Target, a heavy-metal-associated domain family protein from Chlorobiaceae: MKTEIHVSGMRCSGCEMLVSEALEEMEGVQKASASHQTGVVNVEYDESKADLELIKKVIEEQGFRVTA

Starting antibody Fv: VH: QVQLVQSGAEVKKPGASVKVSCKASGYTFTDYGINWVRQAPGQGLEWMGEILIIEGIIYYDEKFQGRVTMTRDTSISTAYMELSRLRSDDTAVYYCARWDSGISGSMDYWGQGTTVTVSS VL: DIQMTQSPSFLSASVGDRVTITCRASQSVRDFLAWYQQKPEKAPKRLIYKASNLASGVPSRFSGSGSGTEFTLTISSLQPEDFATYYCQQYSGDSFTFGQGTKLEIK

Predicted starting complex, target first:
């Protein structure tokens, strides 16, 4: 499953790494990338092990706000 | 040499608007954000907002939402901040500052400041 | 908004003294914390970024430490040119905030 999540508050490449590393530590997440310039997080995940609401929660735990 | 050069001092009456410019040089303008910070006489620094130049994403402090407009013109490497419906307590020095968009964040280079005086 | 409280508001010290200024956040800002120096009638200057990293060109007598909600700026041996006001600033999330400032006077 591939999804695009819109996120507010990322302002530098350090923020991108914080998000992508936190997501890639999750069971069932295969790949994650973040761009502060577009405000977009892209995630590839196994739906049987992770779900979208948990992914969004992990992003918000890093201090950023999911907008779509 | 990174440099941010701001427009000159302004005197305004209550109810007017002011637009401050910030011309950047010495770096790739679209790679960095620009923050606006003000300082009333004898007071501390107050963050107003940030514009991320390439996509135009804007963050405002909520106290200025509805009164502040941040724009840029990439063809002349210039950012703008416009504050409307001016009040006497908007009298301050207004700074632009480059946001260090690399790993570090924070405001690494600052303009010289623009004094805006609001009086009747 | 995340509130940032600096202490002390005013500090008087002698050349050669070790000076510590603290900054407390109303909630965790992790390590997204900067320190700025501002001299009278001048723009601020970045000293520290990401809580503990010394900015280029800043003397090594300046250092920062802390994470989460408690942060310190230390000047190990105060110099006459360190007379200034110091601000912390958090940059966690959408809105940034500055502390109210600490004015450092040299005896």

The site centres on a target loop, G9 to C12, and the helix that begins at S13. Around it lie strand residues S8 and R65, the H36 to T38 loop, and helical L18 and Q62. Target residues carry no prefix, while H: and L: mark the antibody's heavy and light chains, each numbered sequentially. All structures and outcomes here are computed predictions, not measurements. Each round changes the parent, meaning the best design so far.

Round 1 is H:G102D, in CDR-H3, where the glycine backbone hydrogen-bonds to S13. Predicted engagement of the target wanes, and the parent stays. The variant has no reliable pose, but a side chain may be hard to fit where the two backbones approach so closely.

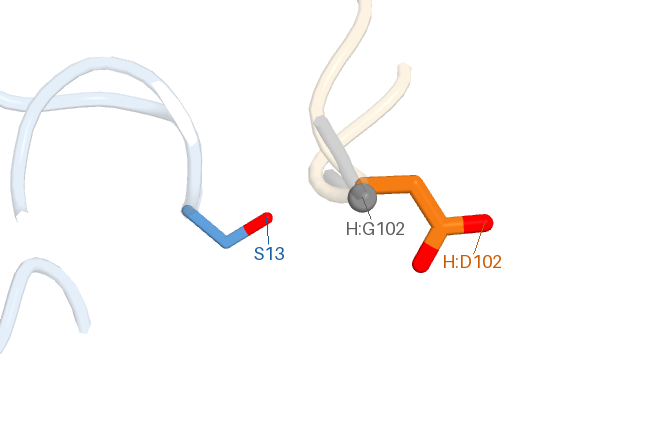
H:G102D beside S13, with the old side chain gray, the new one orange and target residues blue, as in all close-ups. Each close-up shows one of several predicted models, with close polar atoms joined by dashes; the text goes by what most predictions agree on, which may be fewer bonds.

Round 2 is L:D94N, in CDR-L3. The aspartate forms a salt bridge with R65 and hydrogen-bonds to S8, the G9 backbone and, through its own backbone, R11. Computed scoring places the variant below the parent. Its contacts are uncertain, but asparagine keeps the size and drops the charge, which suggests the salt bridge matters.

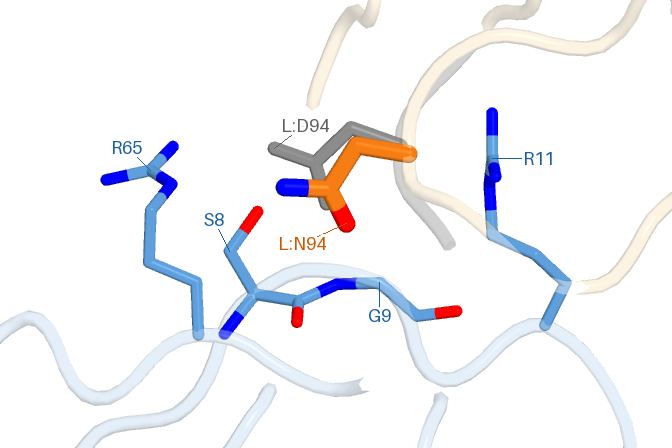
L:D94N laid onto the parent's pose, with S8, G9, R11 and R65.

Round 3 is H:Y59A, in CDR-H2. The tyrosine lies against G9 and R11 and hydrogen-bonds to the G9 backbone. Versus the parent, the variant is predicted to bind far worse. It cannot be placed with confidence, plausibly because a methyl group replaces neither the ring's surface nor its hydroxyl.

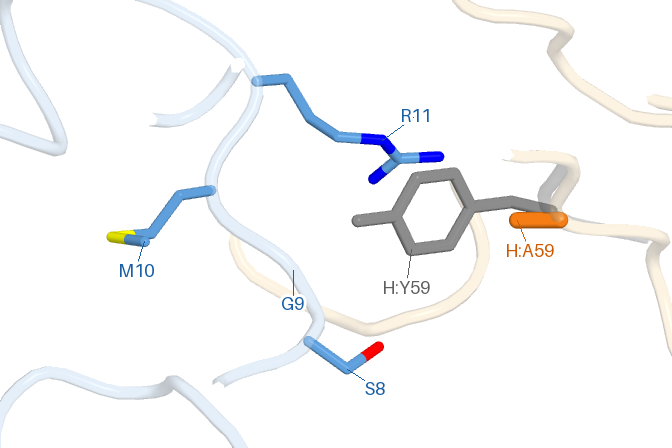
H:Y59A laid onto the parent's pose, beside S8 to R11.

Round 4, H:Y59D, replaces the same tyrosine over G9 and R11 with an acid. If this change were made, binding would probably be severely compromised. No dependable pose emerges. Aspartate might seem a partner for R11, but it is likely too short and lacks the ring's flat face.

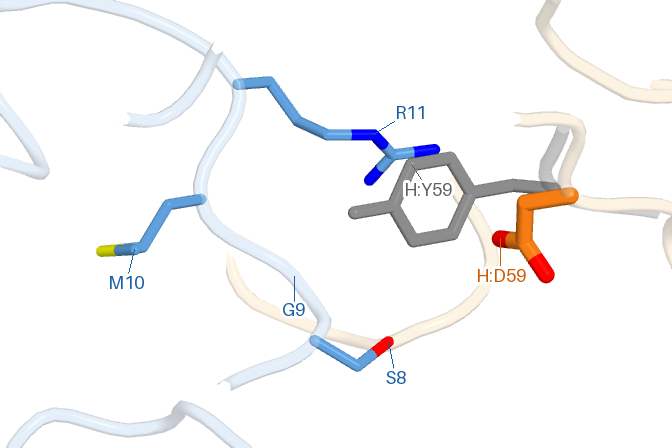
H:Y59D superposed on the parent's pose, with S8, G9, M10 and R11.

Round 5 is H:I103L, in CDR-H3, where the isoleucine backbone hydrogen-bonds to S13. Introducing it leaves predicted affinity about unchanged, and the parent stays. The leucine backbone bonds to that of G14 instead. Trading one main-chain bond for another, with a similar side chain, appears to be an even exchange.

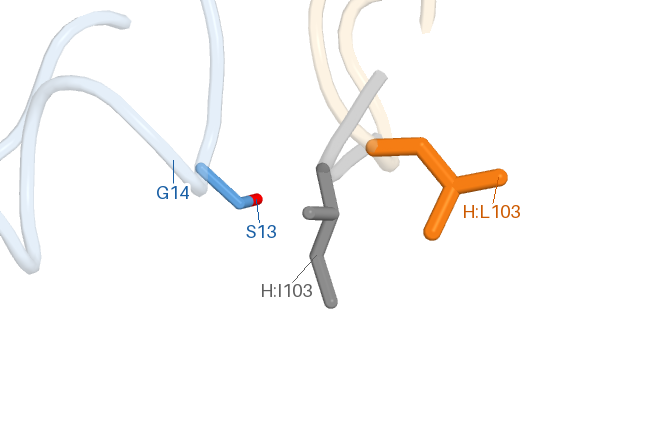
H:I103L beside S13 and G14.

Round 6 is L:S92L, at a CDR-L3 serine with no consistent target contact. Modelled engagement intensifies, and this variant becomes the parent. The leucine rests against F64, while L:R30 gains contact with L18 and L:F32 with C15. A larger nonpolar side chain probably reaches aromatic surface that serine leaves uncovered, and may help seat CDR-L1 against the helix.

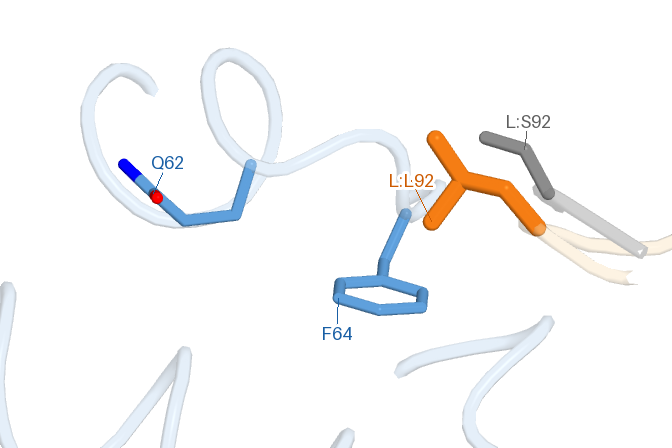
L:S92L with Q62 and F64.

Round 7 is H:I103Y. In the current parent, the isoleucine leans on M17. Computed scoring puts the variant far below the parent. There is no trustworthy pose to inspect, but a long, rigid aromatic side chain may crowd the start of the target helix.

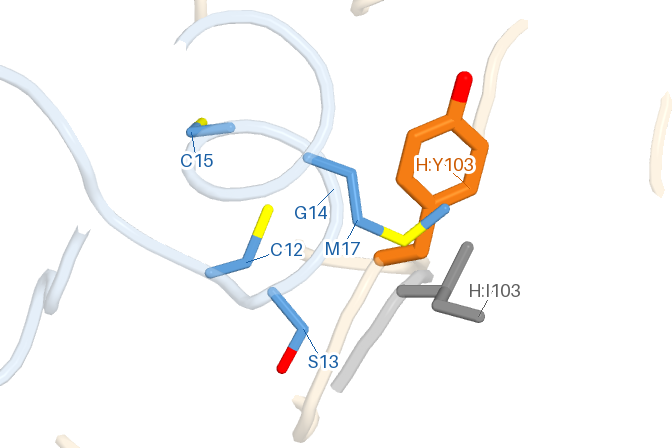
H:I103Y laid onto the parent's pose, with C12 to C15 and M17.

Round 8 is H:S101T, in CDR-H3, where the serine shares a main-chain hydrogen bond with S13. Versus the parent, the variant is expected to bind worse. Its placement is unresolved. Threonine keeps the hydroxyl, so its added methyl branch may disturb the loop shape that the bond requires.

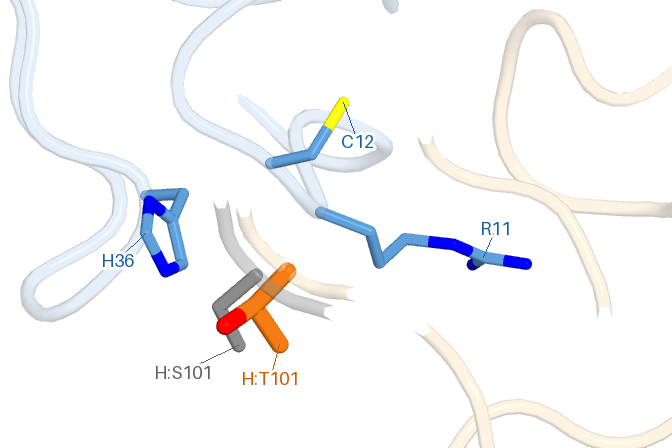
H:S101T with R11, C12 and H36.

Round 9, L:D94W, returns to the aspartate that links S8, G9, R11 and R65. With this change, binding would probably be compromised. The new contacts cannot be assigned reliably. Tryptophan and asparagine differ greatly in size but both lack the charge, again pointing to the pairing with R65.

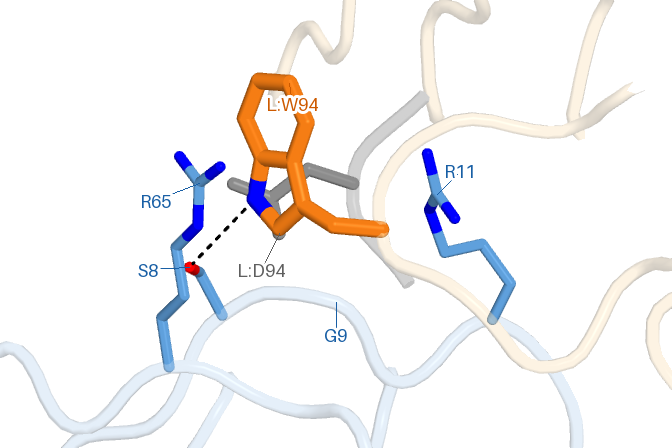
L:D94W with S8, G9, R11 and R65.

Round 10 is H:Y59N, at the tyrosine that covers G9 and R11. Introducing it sharply decreases predicted affinity, and no convincing pose results. Asparagine can donate a hydrogen bond, yet fares like alanine and aspartate, so the position seems to need tyrosine's reach and ring.

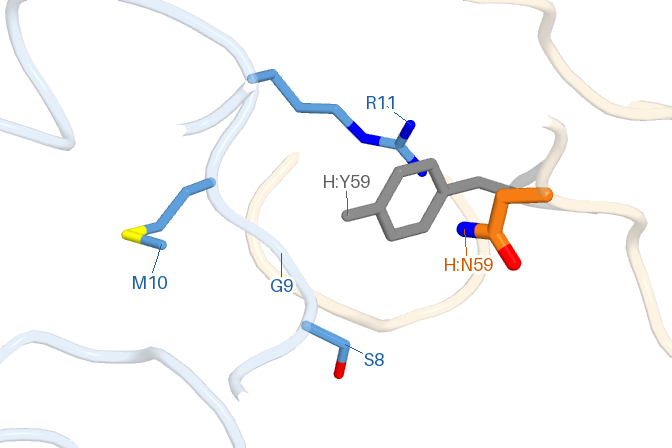
H:Y59N beside S8 to R11.

Round 11 is H:E50Q, at the CDR-H2 glutamate that forms a salt bridge with R11. Predicted engagement falls steeply. The bound arrangement is uncertain, but glutamine has nearly the same shape, making loss of the charge opposite R11 the likely cause.

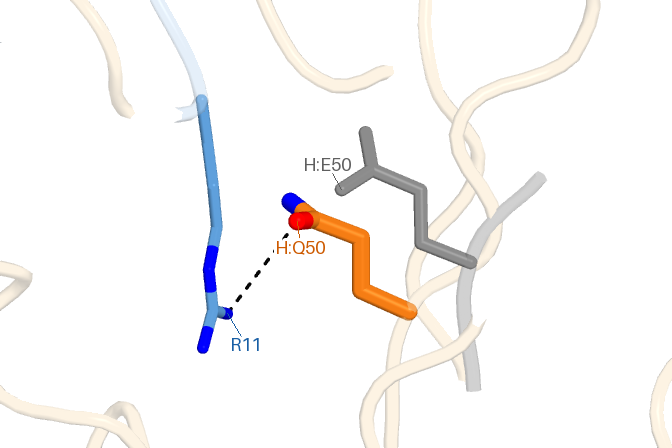
H:E50Q with R11.

Round 12 is H:I103D, at the isoleucine lying against M17. Computed scoring places it above the parent, and it is carried forward with L:S92L. The aspartate makes a main-chain hydrogen bond with G14, while H:G102 loses its bond to the S13 backbone. Leucine also reaches G14 without a gain, so that bond alone is an unlikely explanation. A small acid may suit the partial positive charge at a helix's amino end, which neither leucine nor bulky tyrosine would complement.

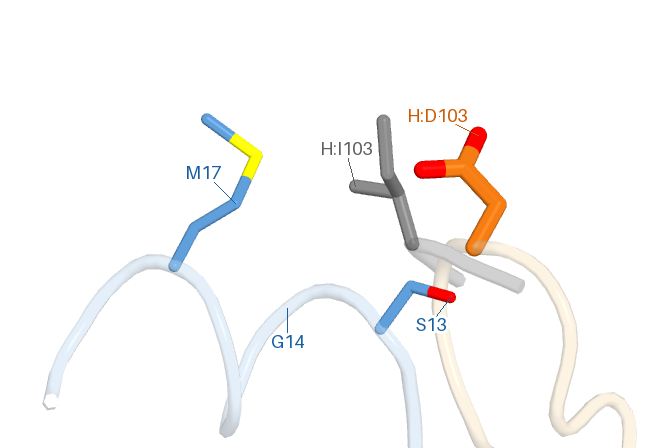
H:I103D with S13, G14 and M17.

Round 13 is H:E50P, again at the glutamate paired with R11. Versus the parent, it is predicted to bind far worse. No pose is secure. As with glutamine, the missing charge is the probable reason, and proline may also distort the local backbone.

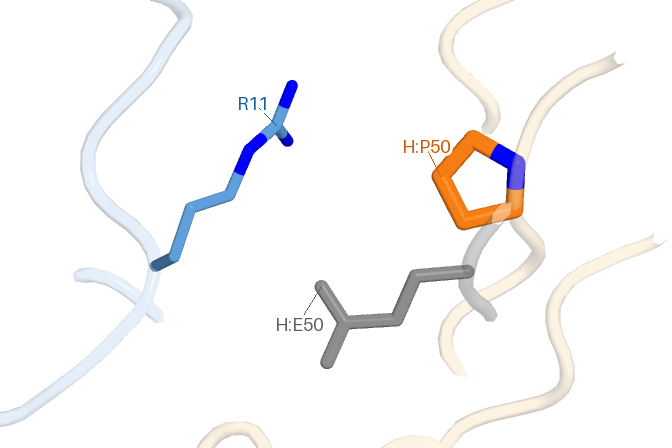
H:E50P with R11.

Round 14 is H:E55N, at a CDR-H2 glutamate resting against Q37 and T38. If it were made, binding would probably be little affected, so the parent stays. The asparagine hydrogen-bonds to the Q37 backbone and L:D94 gains packing with S8, but H:I57 loses contact with T38. These shifts may cancel, and the charge here seems dispensable.

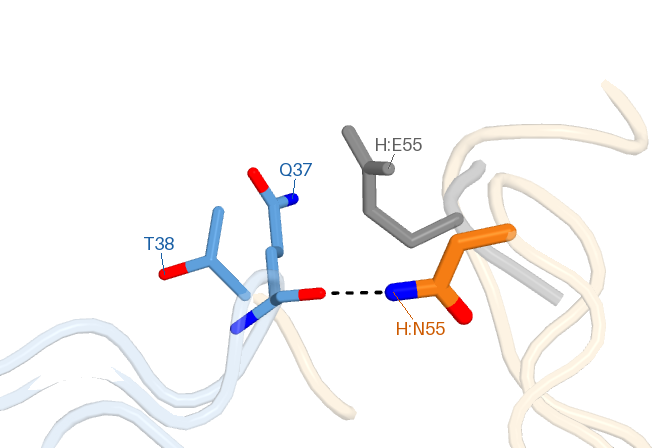
H:E55N with Q37 and T38.

Round 15 is H:L52W, at a CDR-H2 leucine that only grazes H36. Introducing it leaves predicted affinity about the same, and it is not kept. The tryptophan contacts R11 and H36, H:S101 gains a hydrogen bond to H36, and L:F32 meets C12. However, H:I54 comes away from Q37 and H:I57 from T38, so the large ring appears to win contacts at its neighbours' expense.

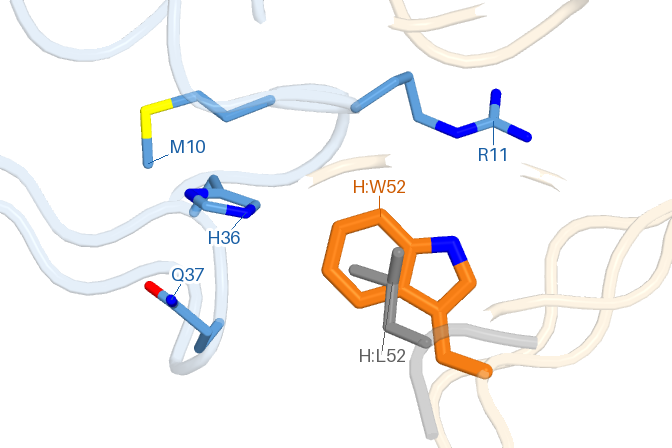
H:L52W with M10, R11, H36 and Q37.

Round 16 is H:S104Q, at a CDR-H3 serine in marginal contact with C12. Modelled engagement persists essentially unchanged, and the parent stays. The glutamine merely brushes C12 and G14, suggesting that its extra length finds no firm partner.

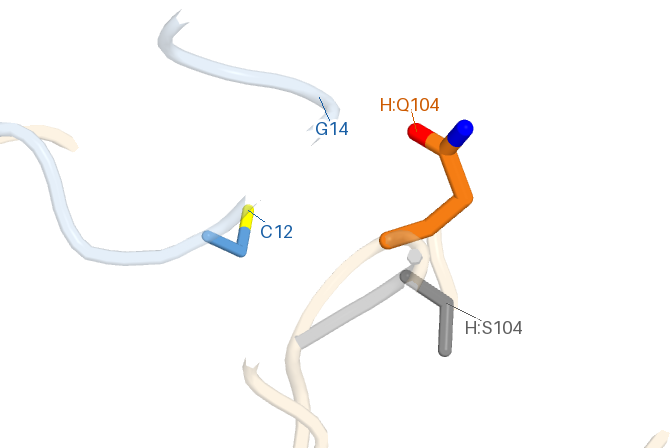
H:S104Q with C12 and G14.

Round 17 is H:I57R, at a CDR-H2 isoleucine that sits against T38. Computed scoring places it above the parent, and it is kept. The arginine retains the T38 contact and hydrogen-bonds to the backbones of V7 and T38, while H:L52 settles against H36. Its aliphatic stem probably does the isoleucine's job, leaving the guanidinium tip to reach backbone carbonyls.

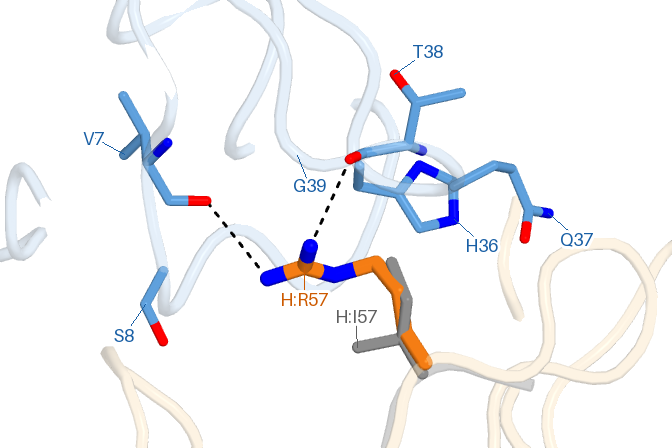
H:I57R with V7, S8 and H36 to G39.

The best design overall carries H:I57R/H:I103D/L:S92L: VH: QVQLVQSGAEVKKPGASVKVSCKASGYTFTDYGINWVRQAPGQGLEWMGEILIIEGRIYYDEKFQGRVTMTRDTSISTAYMELSRLRSDDTAVYYCARWDSGDSGSMDYWGQGTTVTVSS VL: DIQMTQSPSFLSASVGDRVTITCRASQSVRDFLAWYQQKPEKAPKRLIYKASNLASGVPSRFSGSGSGTEFTLTISSLQPEDFATYYCQQYLGDSFTFGQGTKLEIK

It is predicted to bind far better than the start, with moderate confidence in the modelled interface. In this model the main-chain bond between H:G102 and S13 is present again, and the H:D103 backbone bonds to S13 rather than G14, so the fine detail of that loop is tentative.

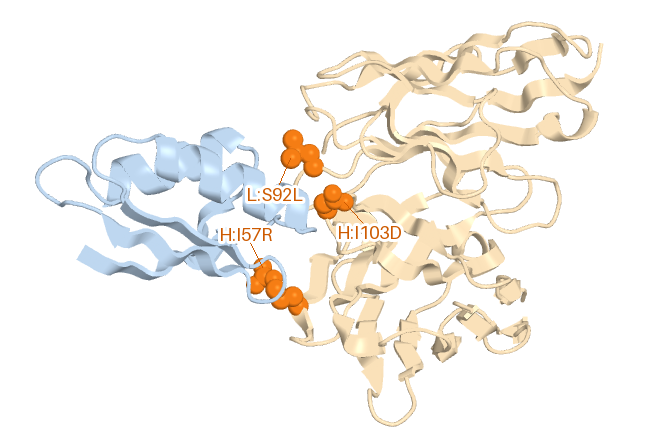
The whole final complex, with the target pale blue, the binder pale orange and the side chains of H:I57R/H:I103D/L:S92L as orange spheres.

The predictions favor a binder built around R11 and its loop. That means an acid at H:50 to pair with R11, a tyrosine at H:59 to cover G9 and R11, and an acid at L:94 to join S8 and R65. H:W99 and L:F96 also flank R11, though neither is varied here. Around this core, the models prefer a nonpolar leucine at L:92 against F64, a small acid at H:103 by the start of the helix, and a long hydrogen-bond donor, arginine, at H:57 for the V7 and T38 backbones.

They disfavor removing the charge at H:50 or L:94, shortening H:Y59, or placing tyrosine at H:103. Serine at H:101 and glycine at H:102 are preferred over the larger residues tried beside S13. The changes tried at H:52, H:55 and H:104 are tolerated without predicted gain, and the first two show that a new contact has to be weighed against those it displaces.